The target is a SUKH-3 immunity protein from a toxin-antitoxin system, and the binder is a 94-residue minibinder.

Target sequence: MTDDYSPETRRALDDAGWTPGRQVDITNLRHWLESSGFKVSEAAERFLPEFVGLVFNISGTGITCARTPFEFNPYLAEGEDDRFNEWGEEIGDILTPLGELENGLFFLGITGSGEVCLVETWVASFGAGKEALENLVRGVRPVVIRK
Starting binder sequence: SKKERLRELLKKMIRLLEWIASESPGVDKEEAEKMYARGVAVLENIDKMSDEEILEFLKELLEYLREIAKLAPRRKFFEGKVKKAEEEYESIRS

A model of the two together, with the target as the first chain:
Amino acid sequence: MTDDYSPETRRALDDAGWTPGRQVDITNLRHWLESSGFKVSEAAERFLPEFVGLVFNISGTGITCARTPFEFNPYLAEGEDDRFNEWGEEIGDILTPLGELENGLFFLGITGSGEVCLVETWVASFGAGKEALENLVRGVRPVVIRK
Amino acid sequence: SKKERLRELLKKMIRLLEWIASESPGVDKEEAEKMYARGVAVLENIDKMSDEEILEFLKELLEYLREIAKLAPRRKFFEGKVKKAEEEYESIRS
């Protein structure tokens, strides 16, 4: 499969340690997520092996908002299973934690349909797959799904 | 490290503040926004602060969280969340 990320996003991925075909063993993480009360969707099972462990130390002006640091580390959501599960029920889809955005002020999650979302006292989507990475790296404001 | 534990606890408490405030019409929004901003400022400067300075702020933030949790429609739920944060605070302090 070809990698067709924009040059800016590909540079951020490279700087974070991403390579085409990256797959990290998530057996322990999956067990931890389930034992901690989170629901793990098939979309999360596909996303996490590629991206977990990556830290993006980006900054500066973005397309529609500032580019801010983010990282993929679901362990950062420890103790927040009720927040994610309540939102999952509200939006009608499984919501699995992915990490944090903006120095830990916001959670990142992924829906069962594959949408990468900001998860706080509202939920907003960055899109799915490569589009989500593009929007996170390049500073595109996510679209509010639910308040 | 102790500093990393303090950082993670501060993040949890800032997020809990916003969660309580978002559900609670009785919380003074201007007051909550000021405490939130203070929390963010501590988080941004945490590496320049002593552990004792951070603990002192967290104690103040805990007191505020207890106060606003009483105003929440889901009071018992949020008081439980605040109690867990207090237990973690005491664990780091000891």
């Amino acid at each position: 499969m070809t990698d067709d990320y924009s040059p800016e996003t590909r540079r951020a991925l490279d700087d974070a340690g991403w390579t085409p075909g990256r797959q990290v063993d998530i057996t322990n993480l999956r067990h931890w997520l389930e034992s901690s009360g989170f629901k793990v969707s098939e979309a999360a099972e596909r996303f996490l092996p590629e991206f977990v462990g990556l830290v993006f130390n980006i900054s500066g002006t973005g397309i529609t908002c500032a580019r801010t640091p983010f990282e993929f580390n679901p362990y950062l959501a420890e103790g927040e299973d009720d927040r994610f599960n309540e939102w999952g029920e509200e939006i009608g889809d499984i919501l699995t934690p992915l990490g944090e955005l903006e120095n830990g002020l916001f959670f990142l999650g992924i829906t069962g349909s594959g949408e990468v979302c900001l998860v706080e006292t509202w939920v907003a989507s960055f899109g799915a797959g490569k589009e989500a990475l593009e929007n996170l790296v390049r500073g595109v404001r996510p679209v509010v799904i639910r308040k | 490290s102790k500093k990393e534990r303090l950082r993670e606890l501060l993040k949890k408490m800032i997020r809990l503040l916003e969660w309580i405030a978002s559900e609670s019409p009785g919380v003074d929004k201007e007051e909550a926004e000021k405490m939130y901003a203070r929390g963010v400022a501590v988080l941004e400067n945490i590496d320049k602060m002593s552990d004792e300075e951070i603990l002192e702020f967290l104690k103040e933030l805990l007191e505020y969280l207890r106060e606003i949790a009483k105003l929440a429609p889901r009071r018992k739920f949020f008081e439980g969340k605040v109690k867990k944060a207090e237990e973690e605070y005491e664990s780091i302090r000891s």

The structures here, and every stated effect on binding, are computed by a structure prediction model; none has been measured in a laboratory.

## Trial 1: I14V + R74K + F77M

Q: Is binding impaired by I14V + R74K + F77M, which touch helix 1, a loop and helix 4 of the binder?

A: Yes, severely, by prediction, so the starting design remains the running best. In that design, R74 forms a salt bridge with target E86, F77 packs against target D82, and I14 makes only slight contact with target L105. The mutant has no docking arrangement the model trusts, so its new contacts can't be read. The three replacements came together, and the loss can't be assigned to any one of them.

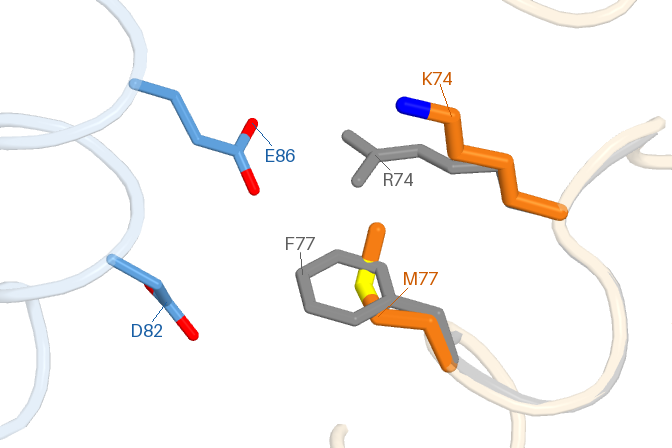
F77M and R74K laid onto the earlier design's pose, with the old side chains gray, the new ones orange, and target residues D82 and E86 blue. The close-ups each come from a single predicted structure, whose polar contacts are dashed; the description keeps to bonds found in a majority of the models.

## Trial 2: W19L + R74F

Q: What consequence does W19L + R74F have for the binding of the binder to the target, with one replacement in helix 1 and the other in the loop before helix 4?

A: Binding is predicted to become much weaker, and neither replacement is kept. W19 packs on target R83, and R74 pairs with E86. Phenylalanine carries no charge, so F74 can't replace that salt bridge, which may be part of the trouble. The mutant's pose is too uncertain to show what L19 does.

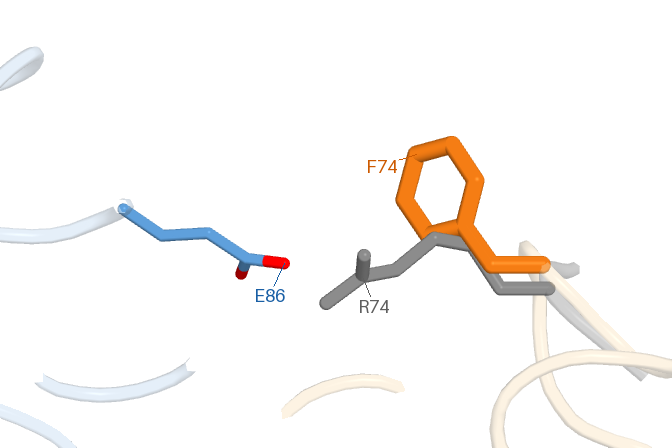
R74F laid onto the earlier design's pose, with target residue E86.

## Trial 3: W19D

Q: Does W19D, a single replacement in helix 1, favour binding or disfavour it?

A: It disfavours it, and by a wide predicted margin; W19 stays. Here nothing else changes, so the loss belongs to this position. The tryptophan lies against target R83, in a neighbourhood that also holds the acids D82 and E86. Aspartate is small and negative, so it probably gives up the broad aromatic surface while adding charge of the wrong sign for those acids. The model finds no dependable pose for the mutant.

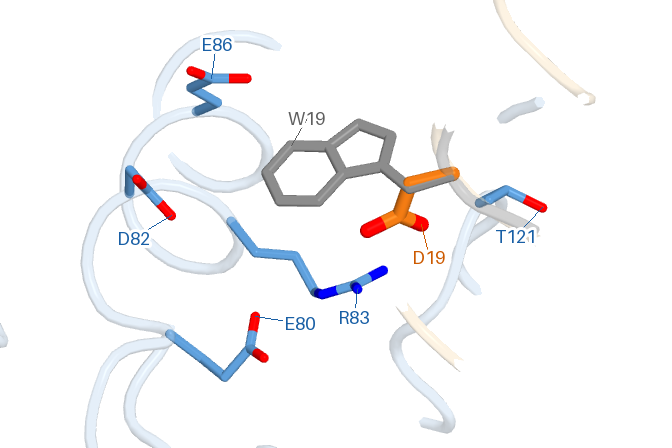
W19D laid onto the earlier design's pose, with target residues E80, D82, R83, E86 and T121.

## Trial 4: E18I

Q: Is binding impaired by E18I, again a lone replacement in helix 1?

A: Not at all; it is predicted to be enhanced, and I18 joins the running best. E18 packs on target T121 but also sits near target E120, negative beside negative. I18 makes only light contact with both residues. Since the new contacts are no richer than the old, the gain probably comes from removing the like charge.

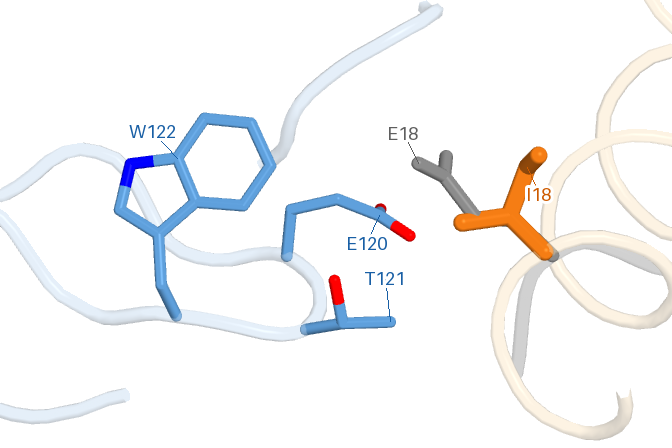
E18I, with target residues E120, T121 and W122.

## Trial 5: R15S + I18K + R74N

Q: What consequence does R15S + I18K + R74N have for the binding of the binder to the target, with two replacements in helix 1 and one in the loop?

A: Binding becomes far weaker in the model's estimate, and all three are dropped. R15 does several jobs in the running best: a salt bridge with target E100, a hydrogen bond to the backbone of G104, and packing on F107. R74 holds E86. Serine and asparagine are both uncharged, so two salt bridges are probably forfeited at once. K18 replaces an isoleucine that had only light contacts, and its own effect stays hidden among the others.

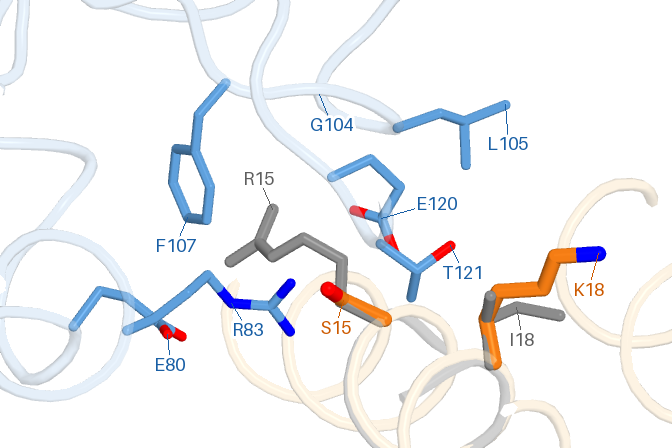
R15S and I18K laid onto the earlier design's pose, with target residues E80, R83, G104, L105, F107, E120 and T121.

## Trial 6: R74H

Q: Does R74H, alone in the loop, favour binding or disfavour it?

A: It disfavours it strongly, according to the prediction, and R74 is retained. This mutant isolates the position: losing the arginine is enough to leave the model without a credible complex. Histidine is shorter than arginine and mostly uncharged near neutral pH, so it is probably a poor partner for target E86.

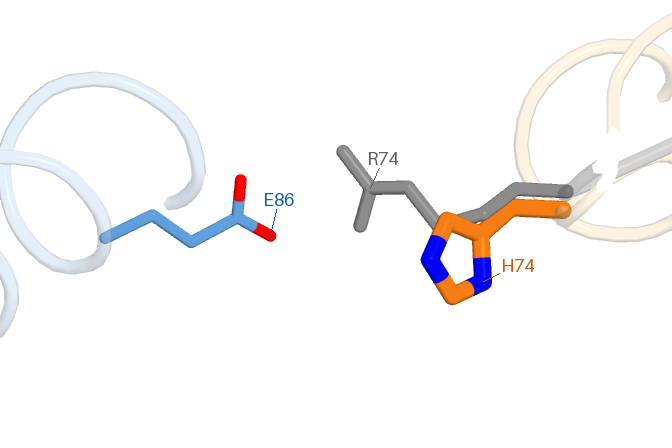
R74H, with target residue E86.

## Trial 7: K12Q + R74N

Q: Is binding impaired by K12Q + R74N, in helix 1 and the loop?

A: Yes, heavily impaired by prediction, and the running best is unchanged. K12 has no steady contact with the target at this stage, whereas R74 still pairs with E86. Asparagine has no charge to offer that glutamate, which is a likely source of the loss, though the pair of replacements doesn't prove it.

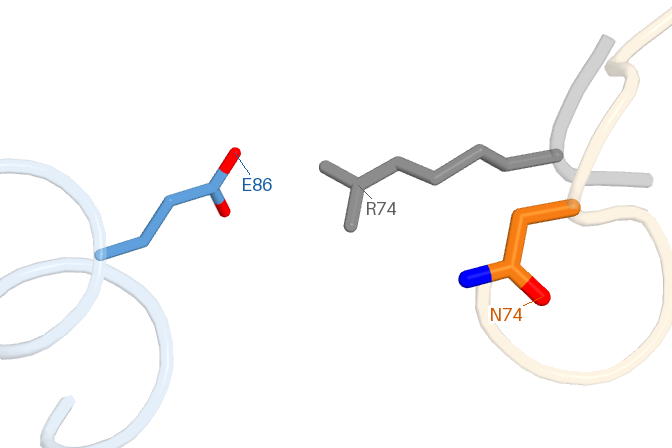
R74N, with target residue E86.

## Trial 8: R15K + K81T

Q: What consequence does R15K + K81T have for the binding of the binder to the target, one replacement being in helix 1 and the other in helix 4?

A: Binding is expected to become much weaker, so R15 and K81 both stay. R15 bridges to target E100, bonds to the backbone of G104 and packs on F107; K81 forms a salt bridge with D82. Threonine can't carry the charge that D82 answers. Lysine does keep a positive charge at position 15, so charge loss there is no explanation, and the two effects can't be separated.

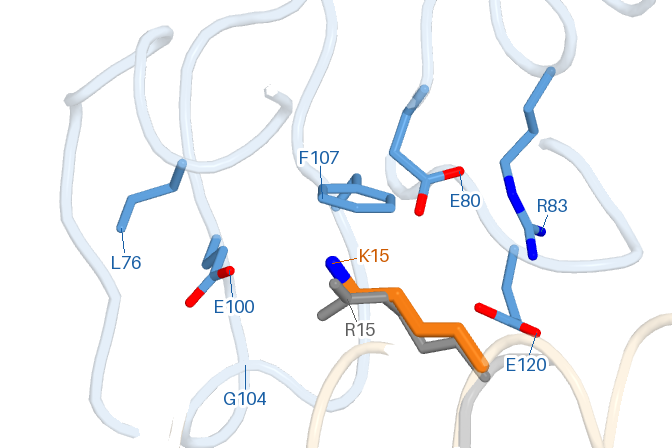
R15K laid onto the earlier design's pose, with target residues L76, E80, R83, E100, G104, F107 and E120.

## Trial 9: Y36L + R74H

Q: Does Y36L + R74H, in helix 2 and the loop, favour binding or disfavour it?

A: It disfavours it, with a large predicted loss, and neither replacement is carried forward. Y36 only grazes target L105. R74H has already proved very costly in the model on its own, so it could account for this result without help. What Y36L contributes remains unknown.

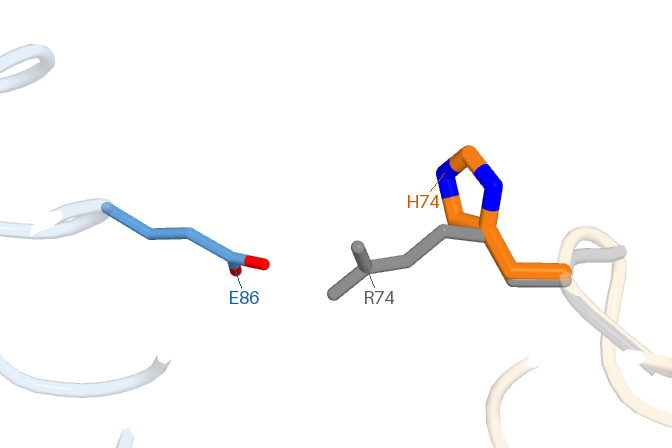
R74H laid onto the earlier design's pose, with target residue E86.

## Trial 10: E44Y + E56D + E88R

Q: Is binding impaired by E44Y + E56D + E88R, in helices 2, 3 and 4?

A: No; it is predicted to be enhanced, and all three enter the running best. None of the original glutamates touches the target steadily. Y44 now packs on target N103, R88 comes into light contact with E78, and K12, itself unaltered, gains a hydrogen bond to the backbone of E78. D56 still touches nothing. Putting arginine rather than glutamate near E78 probably suits the charges better, but the gain belongs to the set.

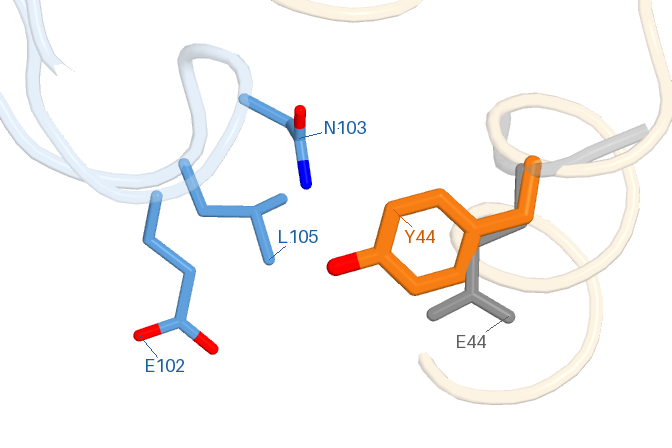
E44Y, with target residues E102, N103 and L105.

## Trial 11: K11Y + Y44F

Q: What consequence does K11Y + Y44F have for the binding of the binder to the target, in helices 1 and 2?

A: Binding becomes much weaker, the model predicts, and K11 and Y44 are kept. K11 forms a salt bridge with target E100 and packs on G104, while Y44 packs on N103. Tyrosine can still pack but brings no positive charge for E100, a plausible cost. Phenylalanine lacks tyrosine's polar hydroxyl, though whether that matters can't be told from this pair.

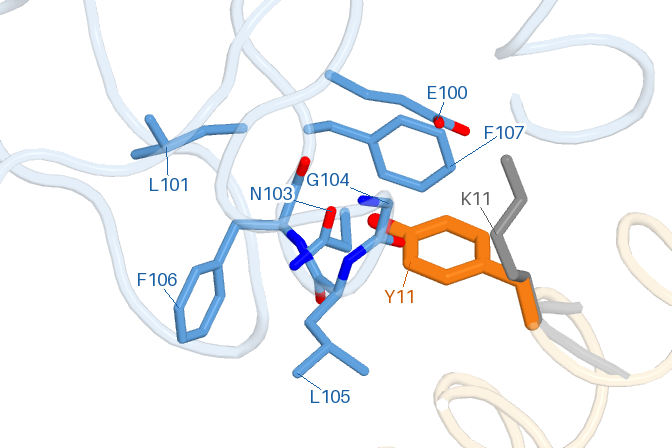
K11Y laid onto the earlier design's pose, with target residues E100, L101, N103, G104, L105, F106 and F107.

## Trial 12: L6I + E8Q

Q: Does L6I + E8Q, both near the start of helix 1, favour binding or disfavour it?

A: It favours it, by prediction, and both replacements are carried forward. E8 sits close to target E100, another pairing of like charges. Q8 is neutral and lightly touches E100 and L76. Relief of repulsion is the likely reason, as it was for E18I. Position 6 has no steady contact before or after, although its share isn't tested separately.

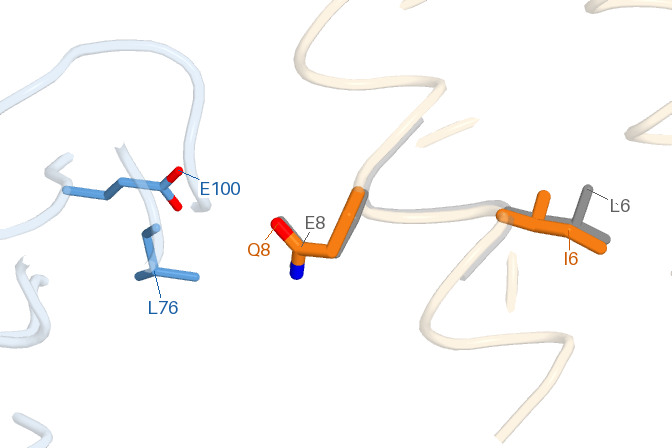
E8Q and L6I, with target residues L76 and E100.

## Trial 13: K11D + R15K + F77H

Q: Is binding impaired by K11D + R15K + F77H, two replacements in helix 1 and one in helix 4?

A: Yes, badly impaired in the prediction, and the running best stands. D11 still packs on target G104, but its charge now matches that of E100 instead of opposing it. K15 loses the salt bridge with E100, yet it bonds to the backbone of G104 and L105 and packs on L105, F106 and F107. H77 adds a hydrogen bond to D82, and W19 newly packs on D82. Several contacts are therefore gained, and the reversed charge at position 11 is one likely reason they don't suffice.

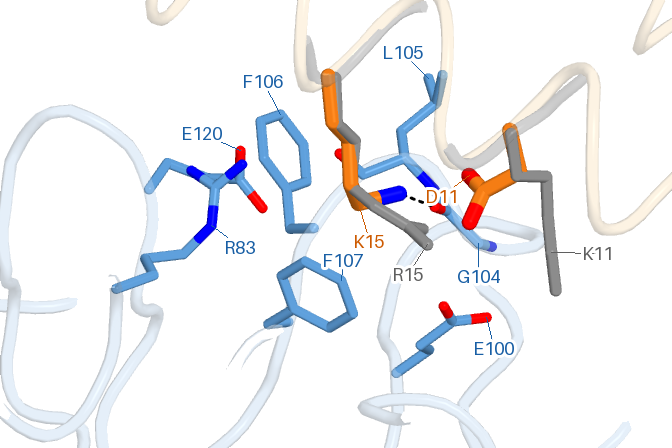
R15K and K11D, with target residues R83, E100, G104, L105, F106, F107 and E120.

## Trial 14: K12G + I14F + K81M

Q: What consequence does K12G + I14F + K81M have for the binding of the binder to the target, in helices 1 and 4?

A: Binding is predicted to become far weaker, and none of the three is adopted. K12 bonds to the backbone of target E78; K81 bonds to that of G79 and forms a salt bridge with D82. Glycine has no side chain to reach out with, and methionine has no charge, so these links are probably lost. I14 touches L105 only slightly, and the effect of F14 can't be singled out.

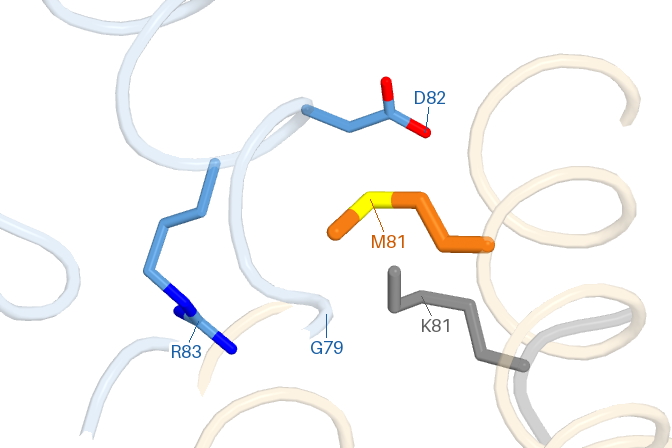
K81M, with target residues G79, D82 and R83.

## Trial 15: K2R + F77K

Q: Does K2R + F77K, in helices 1 and 4, favour binding or disfavour it?

A: It favours it, the model suggests, and both join the running best. F77 packed on target D82; K77 forms salt bridges with both D82 and E86. W19 also comes to pack on D82, while K81 gives up its bond to the backbone of G79. A positive side chain probably suits this acidic pair better than a neutral ring. Position 2 has no steady contact in either design, but F77K was not tried alone.

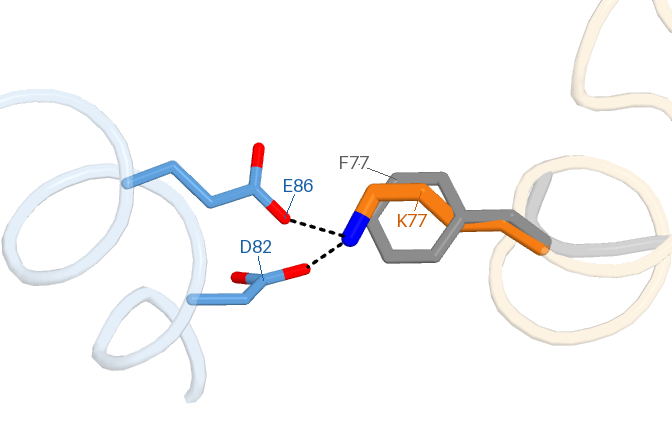
F77K, with target residues D82 and E86.

## Trial 16: R15T + K77E

Q: Is binding impaired by R15T + K77E, in helices 1 and 4?

A: Yes, by a large predicted margin, and R15 and K77 remain. T15 keeps only light contacts with target R83, F107 and E120, without the salt bridge to E100 or the bond to the backbone of G104. E77 places a negative charge beside D82 and E86, which probably repels them. L43 also stops packing on L105. The two replacements share the blame.

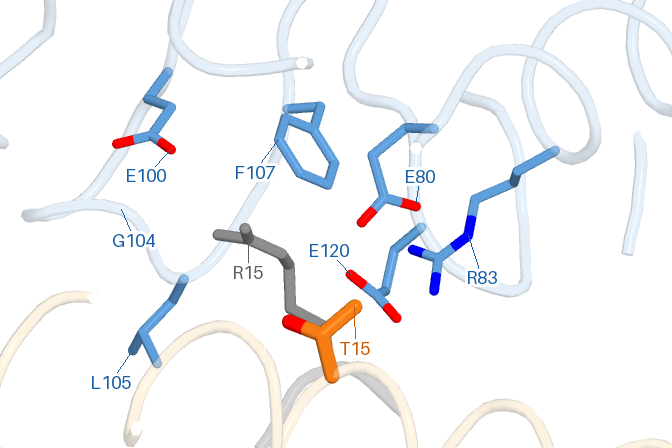
R15T, with target residues E80, R83, E100, G104, L105, F107 and E120.

## Trial 17: S22P + R74K

Q: What consequence does S22P + R74K have for the binding of the binder to the target, in helix 1 and the loop?

A: Binding becomes much weaker, by prediction, and both are rejected. S22 packs on target T121, but P22 has no steady contact. K74 keeps the positive charge yet only brushes E86, and W19 no longer packs on D82. Proline fits poorly within a helix, which may add to the damage; the pair leaves each share open.

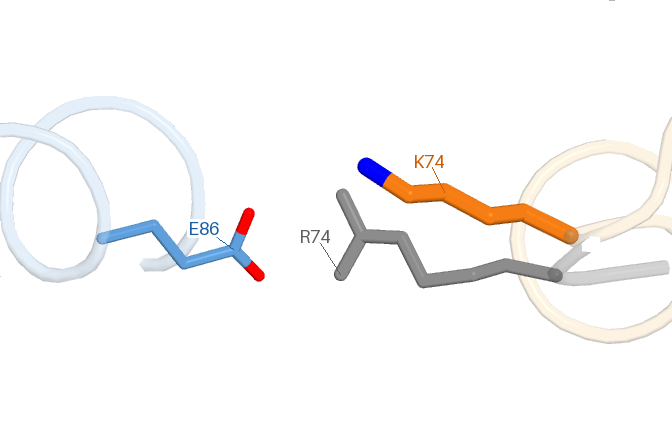
R74K, with target residue E86.

## Trial 18: Y36E + K81R

Q: Does Y36E + K81R, in helices 2 and 4, favour binding or disfavour it?

A: Neither, it seems: predicted binding is about the same, and the running best is left as it was. E36 loses the slight contact with target L105. R81 forms salt bridges with E80 and D82, one more than K81, but also sits near R83, positive beside positive. Gains and costs may roughly cancel.

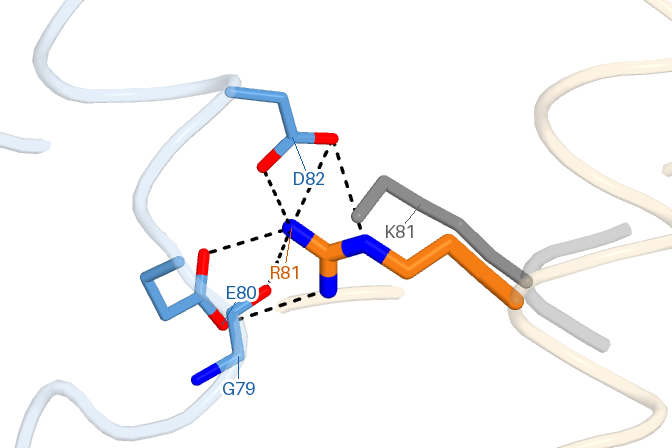
K81R, with target residues G79, E80 and D82.

## The final design

The overall best is the running best reached with K2R + F77K. Relative to the start it carries K2R + L6I + E8Q + E18I + E44Y + E56D + F77K + E88R, and its binding is predicted to be far better.

Final binder sequence: SRKERIRQLLKKMIRLLIWIASESPGVDKEEAEKMYARGVAVLYNIDKMSDEEILDFLKELLEYLREIAKLAPRRKKFEGKVKKAEERYESIRS

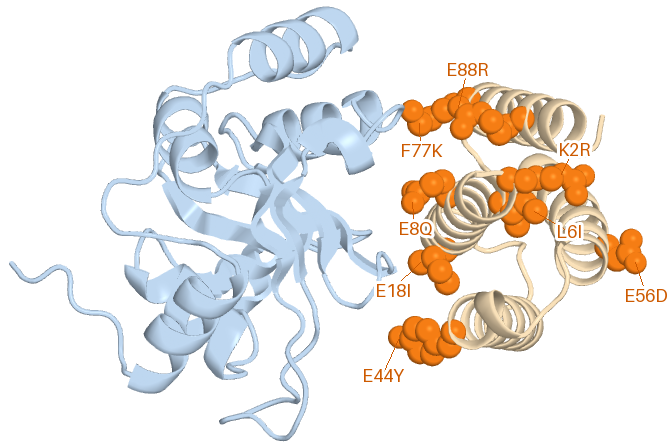
The whole final complex, with the target pale blue, the binder pale orange, and the side chains that differ from the start shown as orange spheres.

## What this target wants from a binder

The predictions favor a positively charged binder face against an acidic target surface. The firmest lessons come from single replacements. R74 should stay arginine, facing E86: histidine alone is very costly, and phenylalanine, asparagine and lysine all appear only in losing combinations. W19 should stay a broad aromatic, since aspartate alone is also very costly. Position 18 does better with isoleucine than with glutamate near E120.

Other advice is less certain, because the replacements came in company. Position 15 favors arginine, which serves E100, G104 and F107 together; serine, threonine and lysine all accompany large losses. Position 11 favors lysine for E100, position 77 favors lysine for D82 and E86, and position 81 seems to accept either lysine or arginine. Tyrosine at 44, glutamine at 8 and arginine at 88 belong to improved designs, while V40 and L43, which pack on L105, were never varied.

What to avoid is chiefly negative charge facing E86, D82, E100 or E120, and the loss of the arginine at position 74. Proline at position 22 also looks risky. Extra contacts alone are no guarantee: one mutant gained several and was still predicted to bind far worse.